# Side-chain swaps in a minibinder against thiol peroxidase

The target was thiol peroxidase from Oceanobacillus iheyensis.

Target sequence: MSNVTFKNDPVTLLGAEKKVGDSAPDFTVLANDLSKKHLSDYKGKVKVISVVPSIDTGVCSEQTRRFNQEATNLENVQILTISMDLPFAQKRWCAANGIDRVDTLSDHREADFGQKYGVIIEELRLLSRAVFVVDENDKITYVEYLSEVSNHPDYEAVLSHLNK

Starting binder sequence: GRRRLSREEKRQLIADMSEFMAEHFDDGYTEEEYYNLFADLVRYHPGVKTLEDILNLFKRYMGDDGEDLYREMRRRYFQ

Computed backbone of the complex, before any changes:
């Protein structure tokens, strides 16, 4: 895996890196009510997969908040925020921040998403920061892996991509 | 204080943490649901063996709740 840092400390990413044009691997994660969710549950929608190390930190909160706000203006788009946070922490964060347009999903149990999308930080067992867009037929059309996990993703590039 | 917890001591710690969460937060989860979530976390971090290491593990995944849980479990187990 390439040279990734978290707060300027080197970290090791595990899993299979994805690129534009790949079929998006299906995955199993947990929703806030502890039900299982799969990528295939969103078939027919454009999915924005927002990957964060921890939902209640500054950049992660802004990433989720920004996408929640933008979802109001996007038809047939579902925003997913995926992290290793336990479901109850995600649920409480959503309630406290008025997040109602983004599905927050936990990869904490088997790291199935993290392994399939190449975003596991080995040293911490947290997910790195990344954004993927997956079209209605489950093909990856946009990929951003952050080389410094604490940096914001390019929100304008994602939104520009979605408005095409 | 750096004593490794036995399997039974880990189970009791997870049970105590689950009881605390169910009593102090209205997340809509049962005590058993908290237990299973905490048990998963410990299961996927097999090198985590002492009380201190387990409590620090939870702080990574729980935000502010991790600090409250940490303080209470230290009070119960270390006086």
């Amino acid at each position: 895996m390439s040279n990734v840092t978290f707060k300027n400390d080197p970290v090791t990413l595990l899993g299979a890196e994805k690129k534009v044009g790949d079929s998006a691997p299906d995955f199993t994660v947990l929703a806030n009510d502890l039900s299982k969710k799969h990528l295939s549950d969103y078939k027919g929608k454009v999915k924005v997969i927002s990957v964060v190390p921890s939902i209640d930190t500054g950049v992660c909160s802004e990433q989720t908040r920004r996408f929640n706000q933008e979802a109001t203006n996007l038809e047939n788009v579902q925003i997913l925020t995926i992290s290793m946070d336990l479901p109850f922490a995600q649920k409480r964060w959503c309630a406290a921040n008025g997040i109602d347009r983004v599905d927050t999903l936990s990869d904490h149990r088997e790291a199935d998403f993290g392994q399939k999308y190449g975003v596991i930080i080995e040293e911490l067992r947290l997910l790195s920061r990344a954004v993927f867009v997956v079209d209605e037929n489950d093909k990856i059309t946009y990929v951003e892996y952050l080389s410094e996990v604490s940096n914001h993703p390019d929100y304008e590039a994602v939104l520009s991509h979605l408005n095409k | 204080g750096r004593r490794r917890l036995s399997r039974e001591e880990k189970r009791q710690l997870i049970a105590d943490m689950s009881e605390f969460m169910a009593e102090h937060f209205d997340d809509g989860y049962t005590e058993e649901e908290y237990y299973n979530l905490f048990a998963d976390l410990v299961r996927y971090h097999p090198g985590v063996k002492t009380l201190e290491d387990i409590l620090n593990l939870f702080k990574r995944y729980m935000g502010d709740d991790g600090e409250d849980l940490y303080r209470e479990m230290r009070r119960r187990y270390f006086q």

All structures and outcomes below were predicted by computation, and none was measured in an experiment.

## Trial 1: Asp27Glu + Phe38Lys + Leu41Val + His45Thr

The modeled complex suggested that Asp27Glu + Phe38Lys + Leu41Val + His45Thr greatly loosened binding versus the starting design, which remained the running best. Binder Phe38 had rested against target Leu86 and Phe88, and binder Leu41 against Leu86. Binder Asp27 had formed a salt bridge with target Arg92, while binder His45 met target Arg125.

The variant could not be placed reliably, so its contacts were unknown. A charged lysine facing a hydrophobic patch was a plausible cause, although no swap was tested alone.

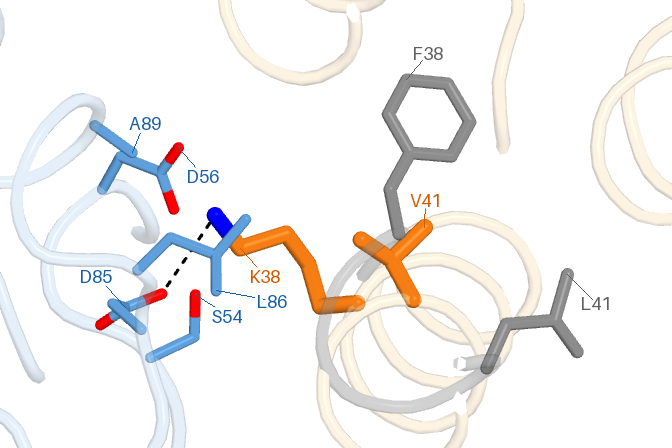
Phe38Lys and Leu41Val, with the old binder laid onto the new pose, showing old side chains in gray, new ones in orange, and target Ser54, Asp56, Asp85, Leu86 and Ala89 in blue. Throughout, dashed lines are the polar contacts of just the one model drawn; the discussion ignores those that don't recur across predictions.

## Trial 2: Leu41Phe + Arg60Gly + Tyr61Ile + Asp65Gln

The Leu41Phe + Arg60Gly + Tyr61Ile + Asp65Gln variant was predicted to perform worse than the running best and was set aside. Binder Arg60 and Tyr61 had both hydrogen-bonded to the backbone of target Leu124 and leaned on target Leu126. Glycine and isoleucine, whose side chains cannot hydrogen-bond, kept none of this. Binder Gln65 still touched target Arg92 but lacked the charge for a salt bridge. New contacts, including binder Phe41 with target His108 and binder Ile61 with target Leu86, apparently did not compensate.

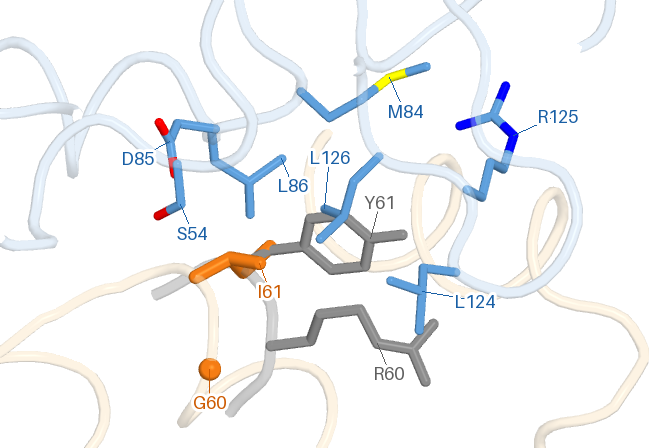
Tyr61Ile and Arg60Gly, with target residues including Met84, Leu86, Leu124, Arg125 and Leu126.

## Trial 3: Tyr29Gly

Binding was modeled for Tyr29Gly, which hurt it, so tyrosine stayed. From a binder loop, Tyr29 had nestled among target Leu34, Pro87, Phe88 and Lys91 and hydrogen-bonded to the target backbone at Asn32, Pro87 and Phe88. With glycine, the binder's placement became uncertain. The ring and hydroxyl probably served as an anchor, and glycine may also have made the loop more flexible.

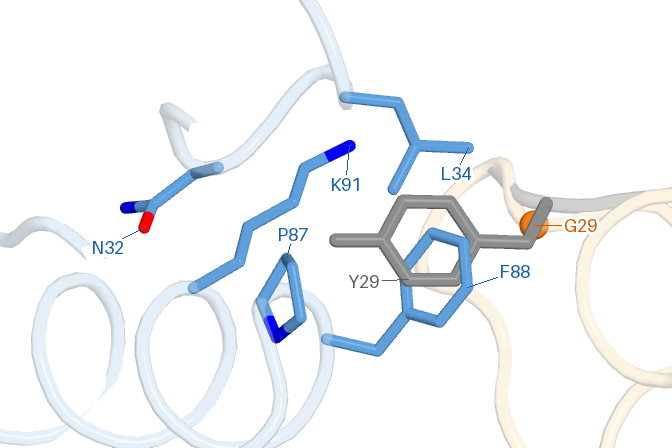
Tyr29Gly, with target Asn32, Leu34, Pro87, Phe88 and Lys91.

## Trial 4: Asp40Gln

According to the structural model, Asp40Gln decreased binding, and it was not kept. Asp40, in binder helix 2, had lain against target Arg109 in a salt bridge, whereas the neutral glutamine offered only a hydrogen bond. Other contacts shifted too: binder Tyr34 gained a hydrogen bond to target Arg92, and binder Leu37 left target Leu34. The simplest inference was that the target's Arg109 favored a negatively charged partner.

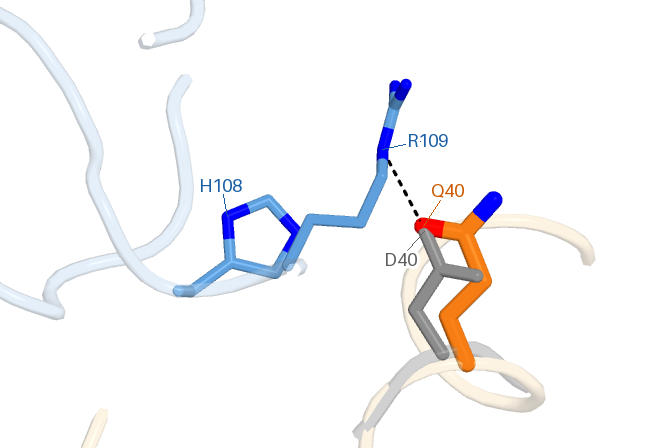
Asp40Gln, with target His108 and Arg109.

## Trial 5: Tyr61His + Gly63Ala + Asp64Glu

Given Tyr61His + Gly63Ala + Asp64Glu, predicted binding rose sharply, and this variant became the running best. In binder helix 3, Tyr61 had reached target Met84, Leu124, Arg125 and Leu126. His61 stayed against Met84, hydrogen-bonded to its backbone, and formed a backbone-to-backbone hydrogen bond with target Leu86.

Binder Ala63 now rested on target Asp56, and binder Glu64 made a backbone hydrogen bond with it, where their predecessors had only grazed it. The smaller ring may have let this segment sit closer, but the gain belonged to the swaps as a group.

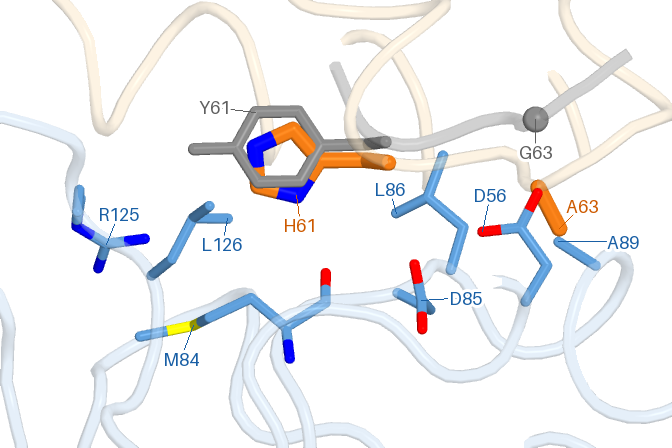
Tyr61His and Gly63Ala, with target residues including Asp56, Met84, Leu86 and Leu126.

## Trial 6: Phe20Ala + His61Phe + Ala63Gly + Phe78His

With Phe20Ala + His61Phe + Ala63Gly + Phe78His, recognition of the target was expected to deteriorate, so the running best stood. Binder Phe61 touched target Met84 and Leu126 but lost the histidine's hydrogen bonds, and binder Gly63 gave up target Asp56. Binder positions 20 and 78 had no lasting target contact before or after, though replacing their phenylalanines could have affected the fold. The result was consistent with a role for His61 and Ala63, without isolating either.

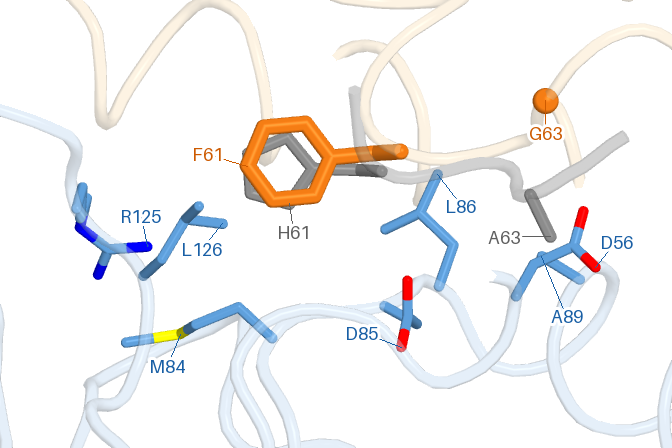
His61Phe and Ala63Gly, with target residues including Asp56, Met84, Leu86 and Leu126.

## Trial 7: Phe25Tyr + Leu37Ile + Tyr44Gly + His45Asn

The modeled complex suggested that Phe25Tyr + Leu37Ile + Tyr44Gly + His45Asn tightened binding, and all were carried forward. In binder helix 2, Ile37 kept the leucine's contacts with target Leu34, Pro87 and Phe88 and added target Leu86, against which binder Leu41 and His61 also settled. Binder Tyr25 lay on target Arg92 as phenylalanine had.

Binder Gly44 traded the tyrosine's packing against target Arg109, Glu110 and Arg125 for a backbone hydrogen bond with Arg125, which binder Asn45 only brushed. Fuller burial of the hydrophobic Leu86 was one possible reason for the joint gain.

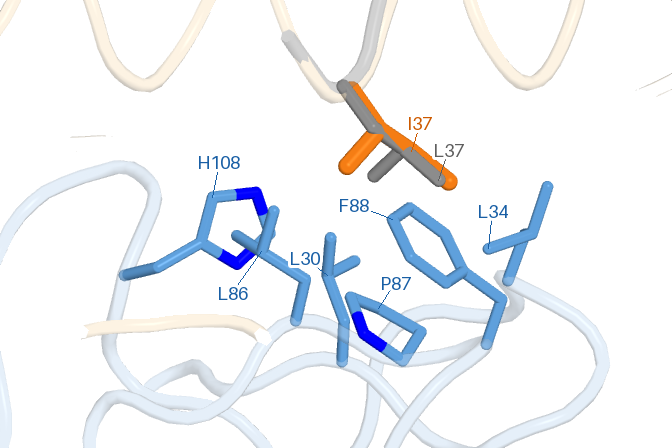
Leu37Ile, with target Leu30, Leu34, Leu86, Pro87, Phe88 and His108.

## Trial 8: Ser18Ala + Asp27Leu + Glu33Gln

The Ser18Ala + Asp27Leu + Glu33Gln variant was predicted to perform on par with the running best and was not adopted. In the binder loop, Leu27 lost the salt bridge to target Arg92 but still lay against it and kept the backbone hydrogen bond with target Lys91. Binder Gln33 met target Leu34 as glutamate had, and binder position 18 stayed off the interface. Neither negative charge appeared essential.

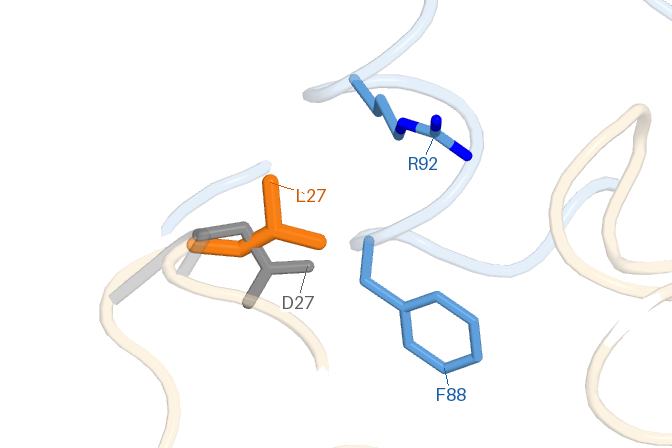
Asp27Leu, with target Phe88 and Arg92.

## Trial 9: Gly44Ala

Binding was computed for Gly44Ala, which helped slightly and joined the running best. The contacts did not explain this: binder Ala44 lost the backbone hydrogen bond with target Arg125 and only skimmed target His108, Arg109 and Arg125. Alanine generally favors a helix more than glycine does, so it may have steadied binder helix 2 while adding little bulk.

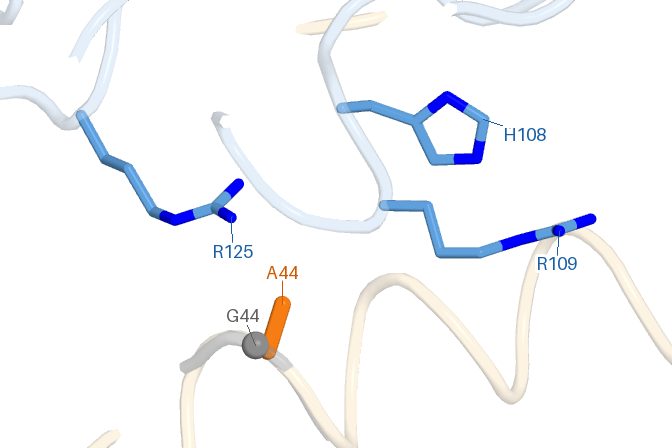
Gly44Ala, with target His108, Arg109 and Arg125.

## Trial 10: Met21Leu + Ile37Leu + Ala44Asp

According to the structural model, Met21Leu + Ile37Leu + Ala44Asp greatly decreased binding, and the swaps were discarded. Binder Leu21 still met target Phe88, while binder Leu37 exchanged target Leu86 for Pro87. Binder Asp44 made only glancing contacts, including one with the like-charged target Glu110. Elsewhere, binder Asp27 lost its salt bridge, and binder Asp40 and Arg60 lost their packing against target Arg109 and Leu126, respectively. Small disturbances may have added up, but none clearly accounted for so large a fall.

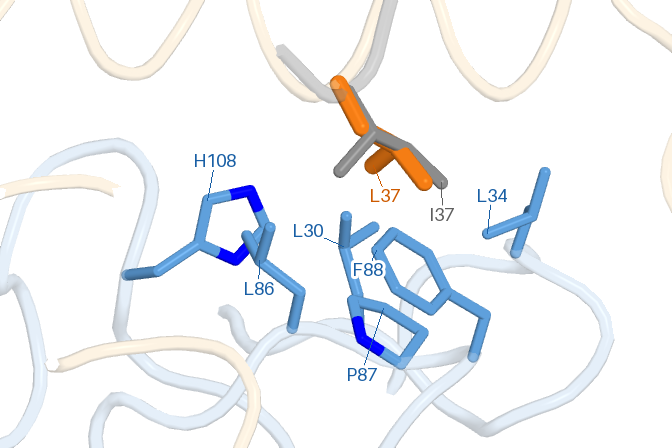
Ile37Leu, with target Leu30, Leu34, Leu86, Pro87, Phe88 and His108.

## Trial 11: Glu52Asp

Given Glu52Asp, predicted binding stayed level, and glutamate was retained. This position in binder helix 3 had no persistent target contact with either side chain, and the swap preserved its charge.

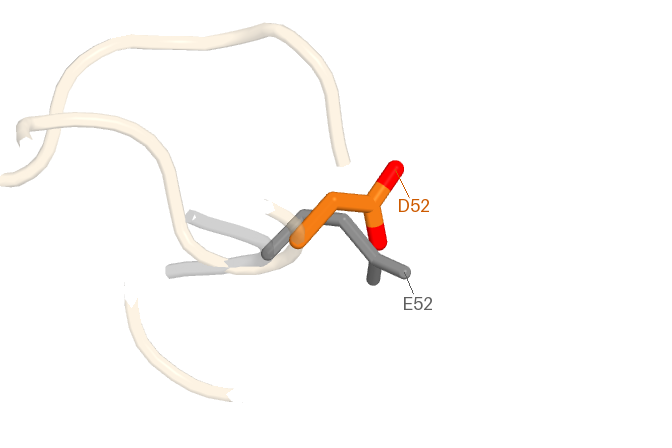
Glu52Asp, with no target residue near enough to be drawn.

## Trial 12: Glu64Asn

With Glu64Asn, recognition of the target was expected to continue essentially unaltered, and the running best stood. Glu64, in binder helix 4, had placed its negative charge near target Asp56. Asparagine removed that charge, kept the backbone hydrogen bond and added another hydrogen bond to Asp56. The tidier chemistry brought no clear gain, perhaps because water already softened the repulsion.

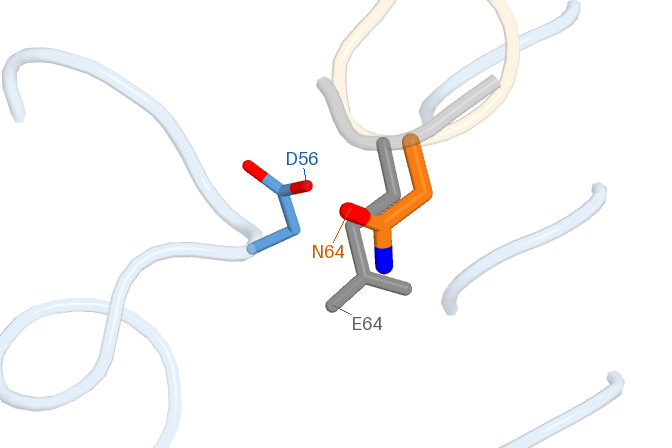
Glu64Asn, with target Asp56.

## Trial 13: Tyr25Ile + Asp40Leu + Asn45Tyr + Arg60Tyr

The modeled complex suggested that Tyr25Ile + Asp40Leu + Asn45Tyr + Arg60Tyr greatly loosened binding, and none was kept. Binder Tyr25 had contacted target Arg92, binder Arg60 had held target Leu124 and Leu126, and binder Asn45 had grazed target Arg125. No dependable arrangement emerged for the variant. Leucine could not replace the salt bridge from binder Asp40 to target Arg109, which probably contributed, judging by trial 4.

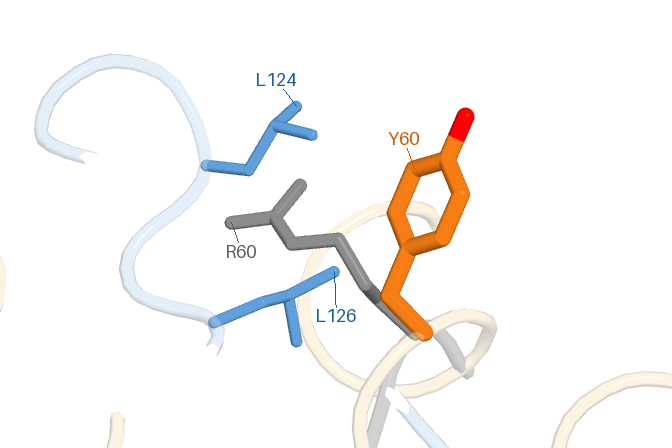
Arg60Tyr, with target Leu124 and Leu126.

## Trial 14: Leu51Val

The Leu51Val variant was predicted to perform on par with the running best, so leucine remained. Neither side chain engaged the target steadily from this site in binder helix 3. Shifts elsewhere, such as binder Asp65 no longer resting against target Arg92, had no evident net effect.

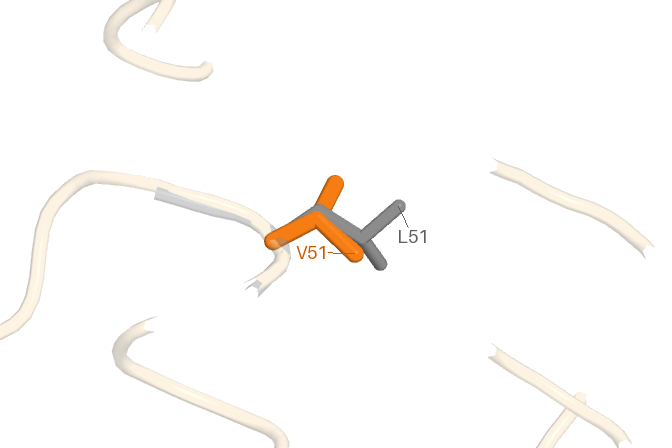
Leu51Val, with no target residue near enough to be drawn.

## The resulting design

The overall best came from trial 9 and carried Phe25Tyr + Leu37Ile + Tyr44Ala + His45Asn + Tyr61His + Gly63Ala + Asp64Glu. It was predicted to bind far better than the starting design, and its interface was modeled with confidence.

Final binder sequence: GRRRLSREEKRQLIADMSEFMAEHYDDGYTEEEYYNIFADLVRANPGVKTLEDILNLFKRHMAEDGEDLYREMRRRYFQ

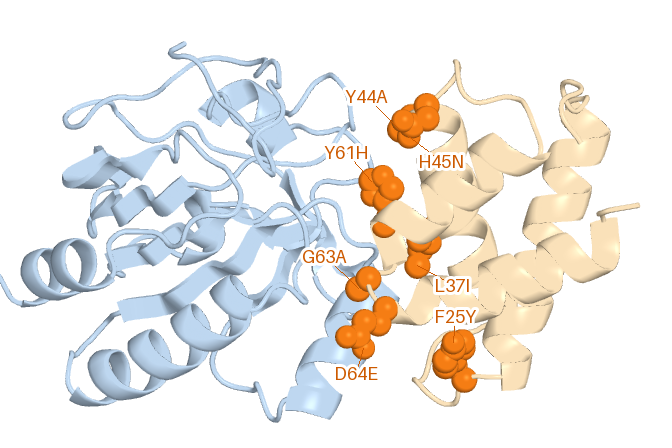
The whole final complex, with the target in pale blue, the binder in pale orange, and side chains that differ from the start as orange spheres.

## What this target wanted from a binder

The predictions favored hydrophobic cover for target Leu34, Leu86 and Phe88, supplied by binder Met21, Tyr34, Ile37, Phe38, Leu41 and Met62. Single swaps supported an anchoring tyrosine at binder position 29, an aspartate at 40 opposite target Arg109 and, slightly, alanine over glycine at 44. Grouped swaps pointed less firmly to isoleucine at 37, arginine at 60, a hydrogen-bonding histidine at 61 and alanine at 63.

The predictions disfavored stripping the side chain from binder position 29 or neutralizing 40. Lysine at 38, aspartate at 44 and purely hydrophobic residues at 61 appeared only in losing combinations and were best avoided. Binder positions 18, 27, 33, 51, 52 and 64 each tolerated a swap with little predicted change.